Designing a minibinder against ribosomal protein mL49

The starting design is a 63-residue, three-helix minibinder set against a mostly helical surface of large ribosomal subunit protein mL49 from Piroplasmida. No binding was measured; all structures and outcomes here are computed predictions.

Target sequence, possibly one domain of the protein: MILRRPFSTLQRELAKSIQSKIDAIPFHINRTASGNLAVFVKYRHNNNLAYTYVQKVKGNRKILKQELQVLLGNCRIMDTRNAFVIQGNYKNLIVKYLKSIGF

Starting design: MSKYEEILELIEEFDDETLEKILKRALRRFEEKSGGHHSPYVGLFIFMQAFLEELEEELKKSQ

The binder's first two helices meet the target's N-terminal region, including L10, Q11, L14 and I18. Binder S39, in a loop, and Y41 and V42, in helix 3, gather around target E67, while later residues of that helix reach target Y97 and S100. Each trial makes substitutions in the current lead, the best design so far.

The model suggests that Y4F with I11M, trial 1, leaves affinity higher than before. In helix 1, F4 gives up tyrosine's hydrogen bond to target Q19 but keeps its packing and adds target A15. M11 still holds target Q11 and now reaches target L14. Added nonpolar contact plausibly helps, though neither substitution can be credited alone. Both are carried forward.

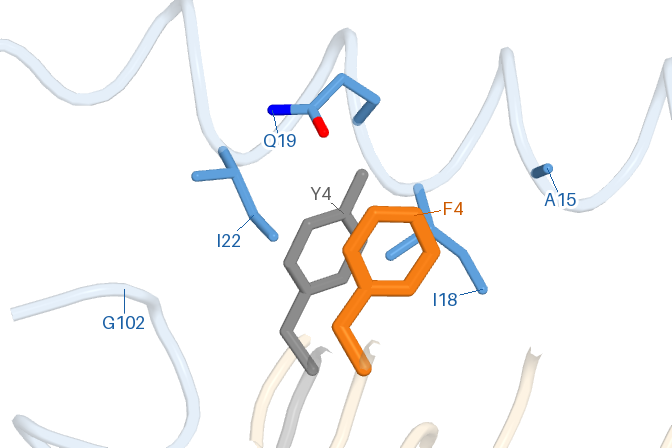
Y4F near target A15, I18, Q19 and I22, with the old side chain gray, the new one orange and target residues blue. Here and below, any dashes link polar atoms that lie close in one sampled model; the discussion ignores those that don't recur across predictions.

As for M11F with E12K, trial 2, the binder is predicted to end up binding far worse. F11 keeps methionine's partners, while K12 loses glutamate's marginal contact with target R5 and Q11. Hydrogen bonds from binder K3, F14 and D16 disappear. A rigid ring, or a positive charge near arginine, may shift the helix. Neither is kept.

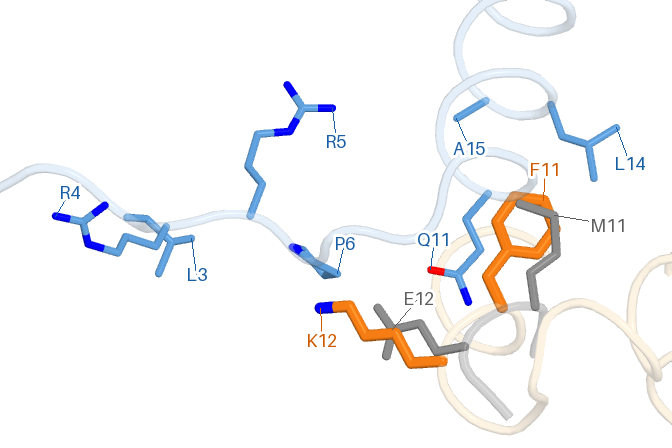
M11F and E12K near target R5, Q11 and L14.

Introduce E12A, E20R and F45M, trial 3, and what you get is an improvement in predicted binding. Position 12 stays peripheral. In helix 2, R20 rests against target L10, which glutamate only grazed, perhaps using its longer aliphatic stem. In helix 3, M45 keeps target Y97 and S100 but releases L71 and K96, so a better design need not touch more residues. All three enter the current lead.

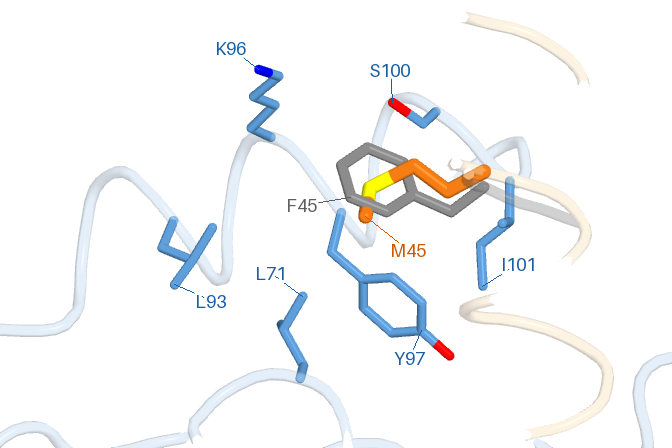
F45M near target L71, K96, Y97 and S100.

For the modelled complex, L19F with Q49E, trial 4, is an affinity-neutral change. F19 meets target L10, Q11 and L14, as leucine does. E49 forms a salt bridge to target K96 where glutamine has no lasting contact, but binder D16 lets go of target L10. Gains and losses may cancel, and the current lead stands.

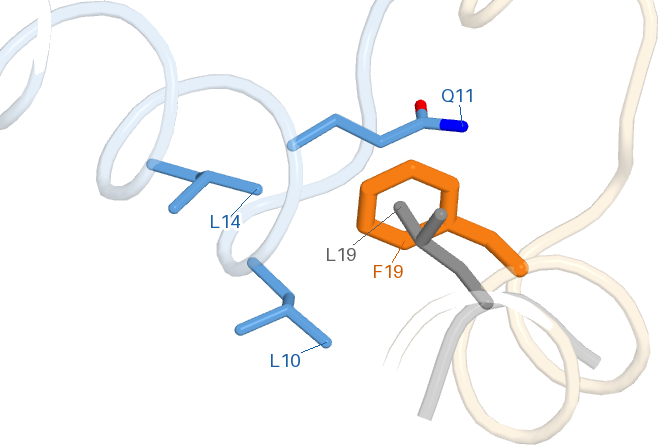
L19F near target L10, Q11 and L14.

Here's my read on the prediction for R20M, F47V and F51W, trial 5: probably a large loss in affinity. Residue 20 moves from target L10 to F7. In helix 3, the short V47 loses target I18, while the bulky W51 spans target L14 and I18. Binder L8 also loses its packing, suggesting that redistributing bulk disturbs helix 1. The variant is dropped.

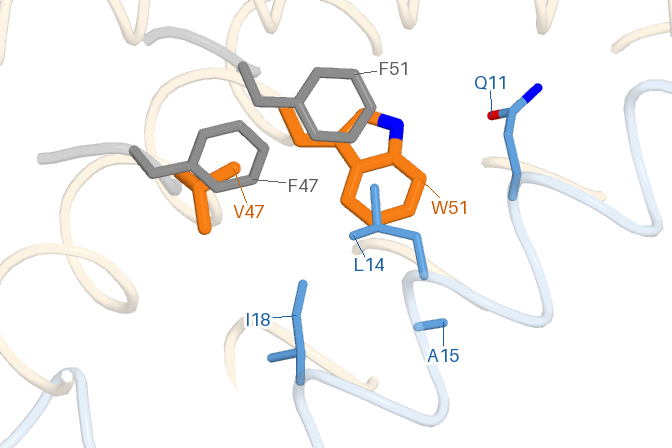
F51W and F47V near target L14 and I18.

Carrying K3M, D15S and S39G, trial 6, the binder is about unchanged in predicted binding. M3 lies against target S100 as lysine does, and loop position 15 stays off the target. Glycine, lacking serine's hydroxyl, loses the hydrogen bond to target E67 and only brushes V70, while binder V42 gains packing against target E67. The current lead is retained.

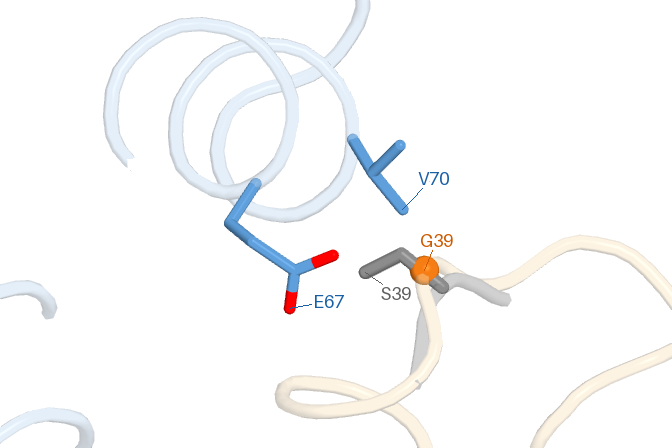
S39G near target E67 and V70.

The model suggests that M1Q with L19F, trial 7, leaves affinity about where it was. Position 1 stays clear of the target, and F19 again keeps leucine's partners while binder D16 loses target L10. Binder E13 gains a salt bridge to target R4. Position 19 appears to tolerate a larger hydrophobe without benefit, and neither substitution is adopted.

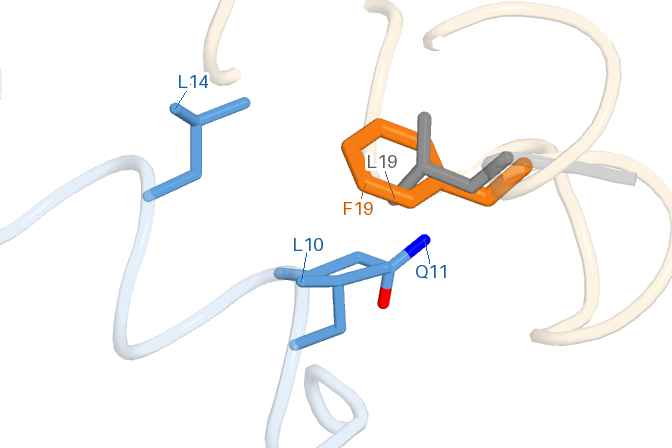
L19F beside target L10, Q11 and L14.

As for P40R, M45I and M48Q, trial 8, the modelled binder ends up binding much worse. R40 loses proline's slight contact with target E67. Residue 45 leaves target Y97 and S100 for I22, A24 and I25, and Q48 trades packing against target I18 for a hydrogen bond to its backbone. Helix 3 appears to have shifted across the site, and the set is discarded.

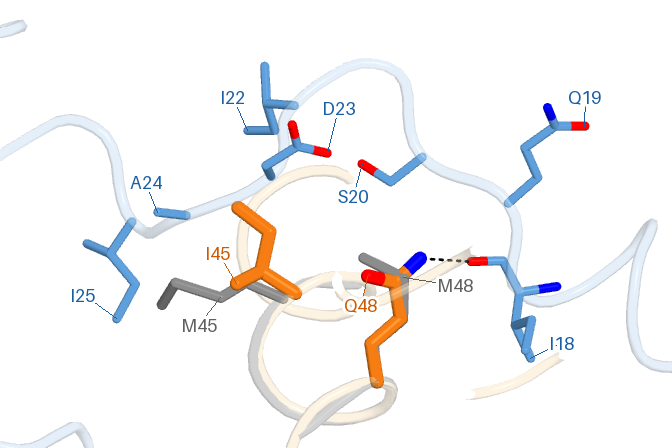
M45I and M48Q near target I18, I22, A24 and I25, with the old binder laid onto the new pose.

Introduce F14L and G43K, trial 9, and you get a steep decline in predicted binding. L14 in the binder's first loop keeps its backbone hydrogen bond to target Q11, and position 43 has no stable target contact either way. Yet binder Y41 loses its backbone bond to target E67. A long side chain replacing glycine may disturb the start of helix 3. Neither is kept.

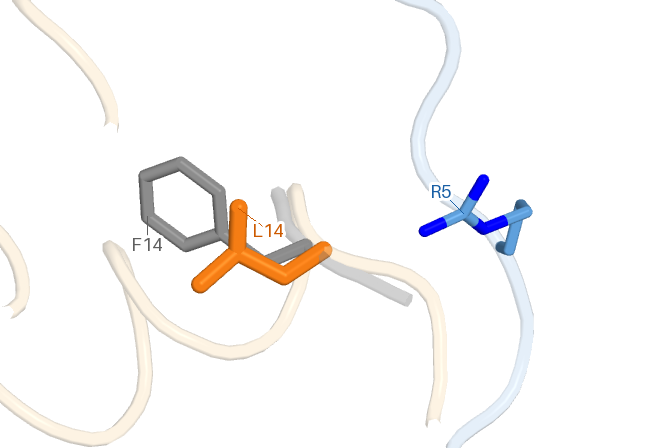
F14L with target R5.

For the modelled complex, G43Q with F51L, trial 10, is a strongly affinity-reducing change. Q43 also stays off the target, while L51 only skims target L14, which phenylalanine packs against. Binder L19 loses that leucine too. Poorer coverage of it, crowding at position 43, or both could be responsible. The current lead stands.

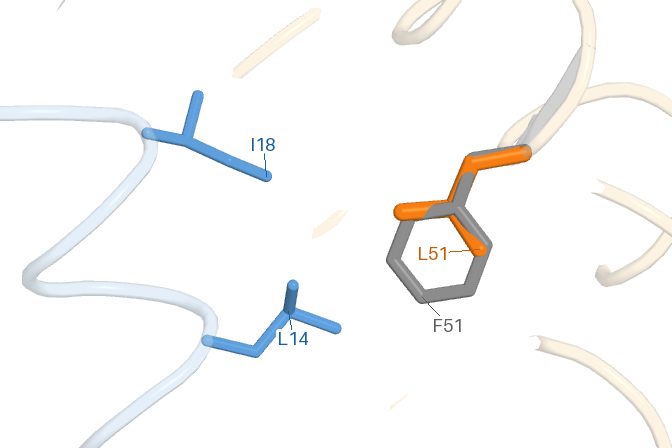
F51L near target L14 and I18, with the old binder laid onto the new pose.

My read on the prediction for D15S with S39G, trial 11: probably a loss in affinity. Position 15 remains out of contact, and G39 again forfeits the hydrogen bond to target E67. This is trial 6 without K3M, so methionine seems to offset the loss there, although the contacts do not show how. The pair is dropped.

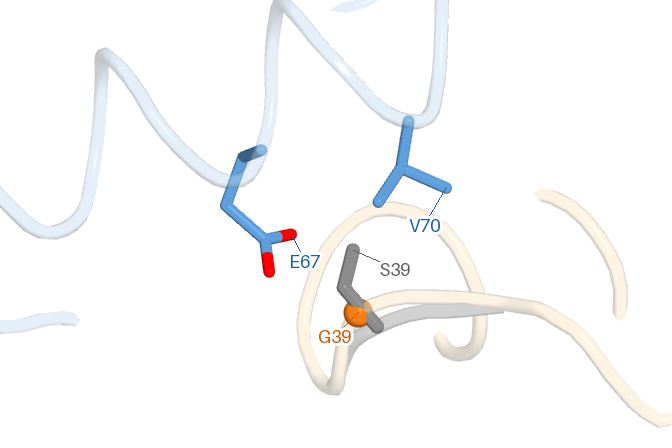
S39G beside target E67 and V70.

Carrying F14L, L23Q and L44R, trial 12, the binder is severely impaired in predicted binding. It cannot be placed reliably, so its new contacts are unknown. In the current lead, which stays, binder F14 bonds through its backbone to target Q11, L23 covers target L14, and L44 meets target K21, I22 and I101. Polar replacements probably suit these leucine sites poorly.

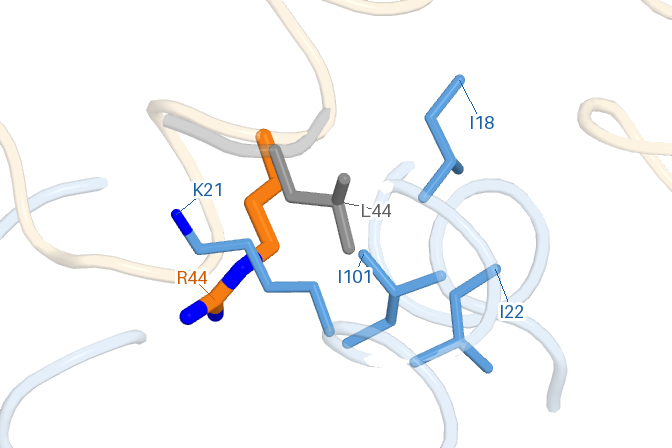
L44R near target K21, I22 and I101, with the variant laid onto the earlier design's pose.

The model suggests that F47V with M48A, trial 13, leaves affinity far lower than before. Both original side chains press against target I18, and neither shorter one reaches the target. Binder F4 also loses target A15 and Q19. Covering this hydrophobic patch seems to require long side chains, and the originals stay.

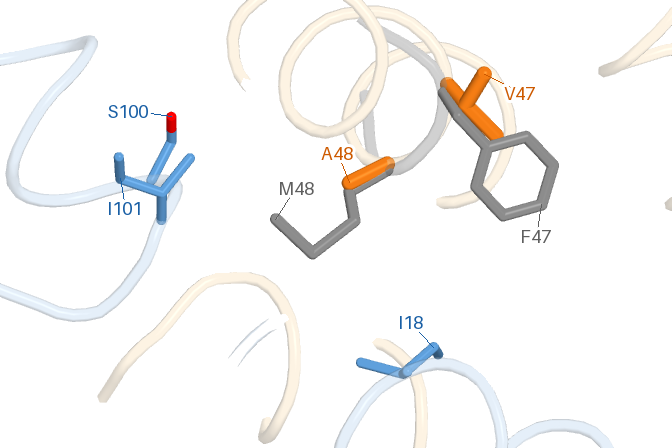
M48A and F47V near target I18, S100 and I101.

As for M11N with Y41L, trial 14, the binder is expected to bind far worse. No dependable pose emerges. The variant removes both the methionine against target Q11 and L14 and the ring against target I25, P26 and F27, so it plausibly weakens two separate patches at once. It is set aside.

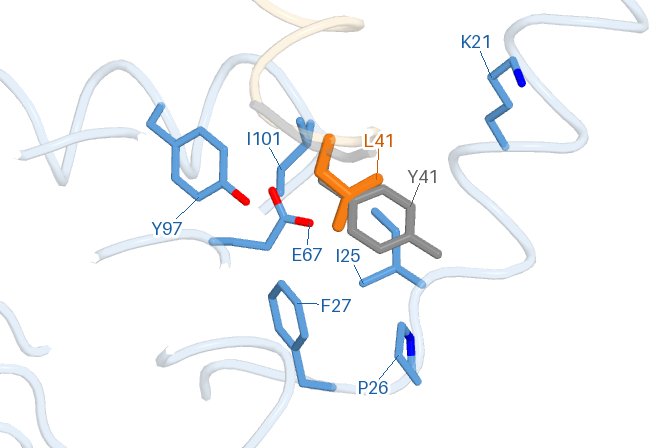
Y41L near target I25, P26, F27 and E67.

Introduce K3H, P40K and Y41N, trial 15, and predicted binding falls sharply. H3 adds hydrogen bonds to target K99 and S100, while K40 loses a faint contact with target E67. N41 gives up target P26 and F27, and the backbone bonds from binder positions 41 and 42 to target E67 vanish. The new bonds apparently cannot repay these losses, and nothing is kept.

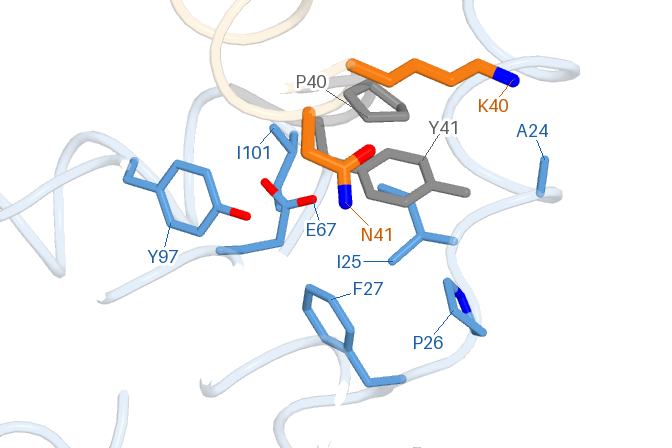
Y41N and P40K near target I25, P26, F27 and E67.

For the modelled complex, K3M, K33A and Y41F together, trial 16, are roughly affinity-neutral. M3 keeps target S100, and position 33 in helix 2 stays out of contact. F41 retains target I25, P26 and E67 while exchanging F27 for A24, suggesting that the ring matters more than the hydroxyl. The current lead is unchanged.

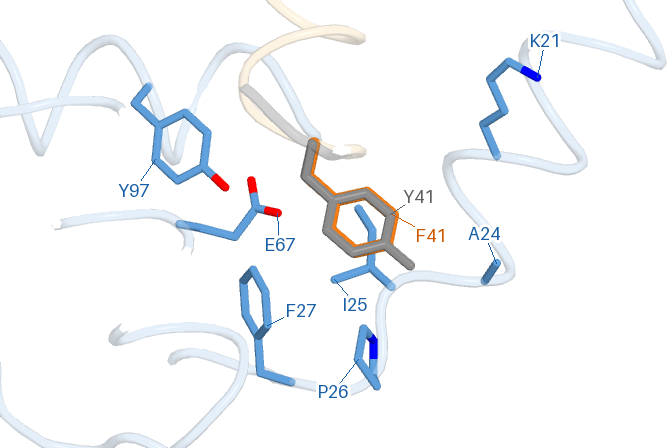
Y41F near target A24, I25, P26, F27 and E67.

My read on the prediction for M11G, A12Y and V42A, trial 17: probably a large loss in affinity. The pose is too uncertain to assign contacts. Glycine removes the side chain that meets target L14 and may loosen helix 1, tyrosine adds bulk at the rim, and alanine shortens the group against target V70, L71 and Y97. Any could contribute, and none is kept.

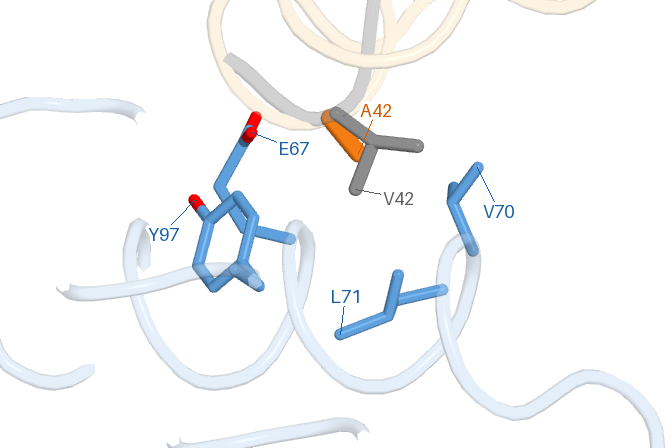
V42A near target E67, V70, L71 and Y97.

Carrying F4N and V42N, trial 18, the binder is greatly impaired in predicted binding. N4 hydrogen-bonds to target Q19 but no longer packs against it or A15. N42 keeps valine's partners and adds hydrogen bonds to target E67. Burying amides among nonpolar residues probably costs more in lost hydration than these bonds return. The current lead stands.

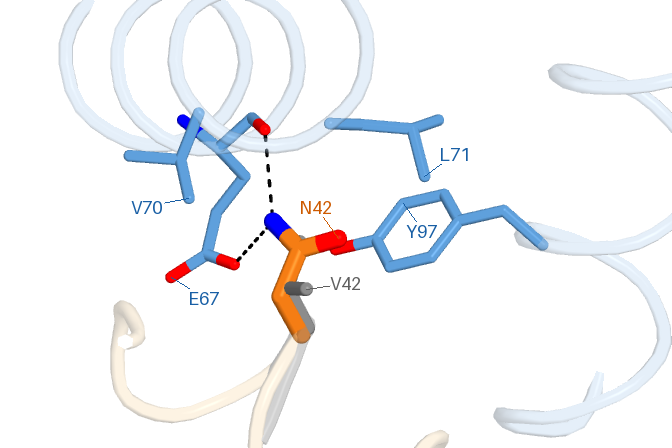
V42N near target E67, V70, L71 and Y97.

The model suggests that H37I with S39G, trial 19, leaves affinity lower than before. Loop position 37 has no lasting contact in either form, while G39 loses serine's hold on target E67 and V70. This fits a cost for glycine that other substitutions can mask, as in trial 6. The pair is not adopted.

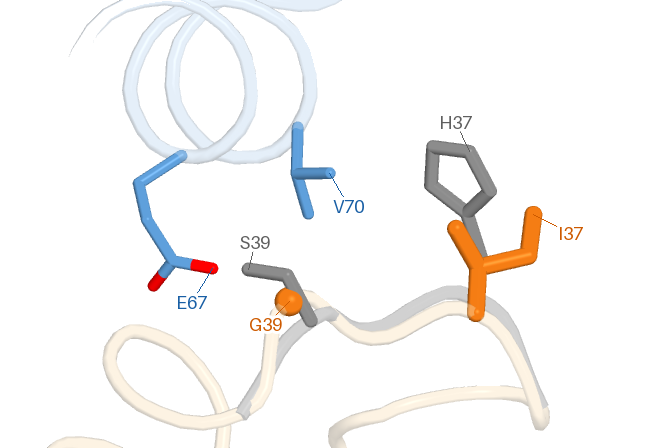
S39G and H37I with target E67 and V70.

The best design overall comes from trial 3 and carries Y4F, I11M, E12A, E20R and F45M. It is predicted to bind far better than the start, with a confidently modelled interface.

Final design: MSKFEEILELMAEFDDETLRKILKRALRRFEEKSGGHHSPYVGLMIFMQAFLEELEEELKKSQ

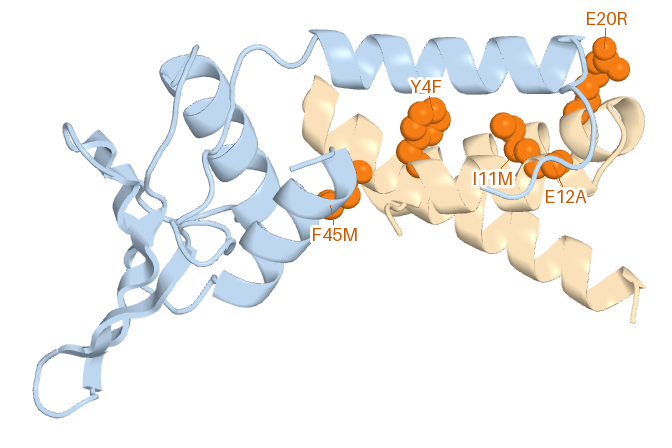
The final complex, with the target pale blue, the binder pale orange and side chains that differ from the start as orange spheres.

The predictions favor broad nonpolar coverage of the target's N-terminal helix. That means phenylalanine at binder position 4, methionine at 11, leucine or phenylalanine at 19, leucine at 23, and large hydrophobes like F47, M48 and F51 against target L14 and I18. Backbone hydrogen bonds from binder positions 11 and 14 to target Q11 accompany this packing, and binder R20 lies along target L10.

Around target E67, they favor serine at binder position 39, an aromatic ring at 41 and a nonpolar valine at 42, followed by G43, L44 and M45. They disfavor shortening the hydrophobic side chains or making them polar, even when new hydrogen bonds form, as well as adding bulk at binder position 43. Because the substitutions come in groups, each of these preferences is an inference about what the predictions favor.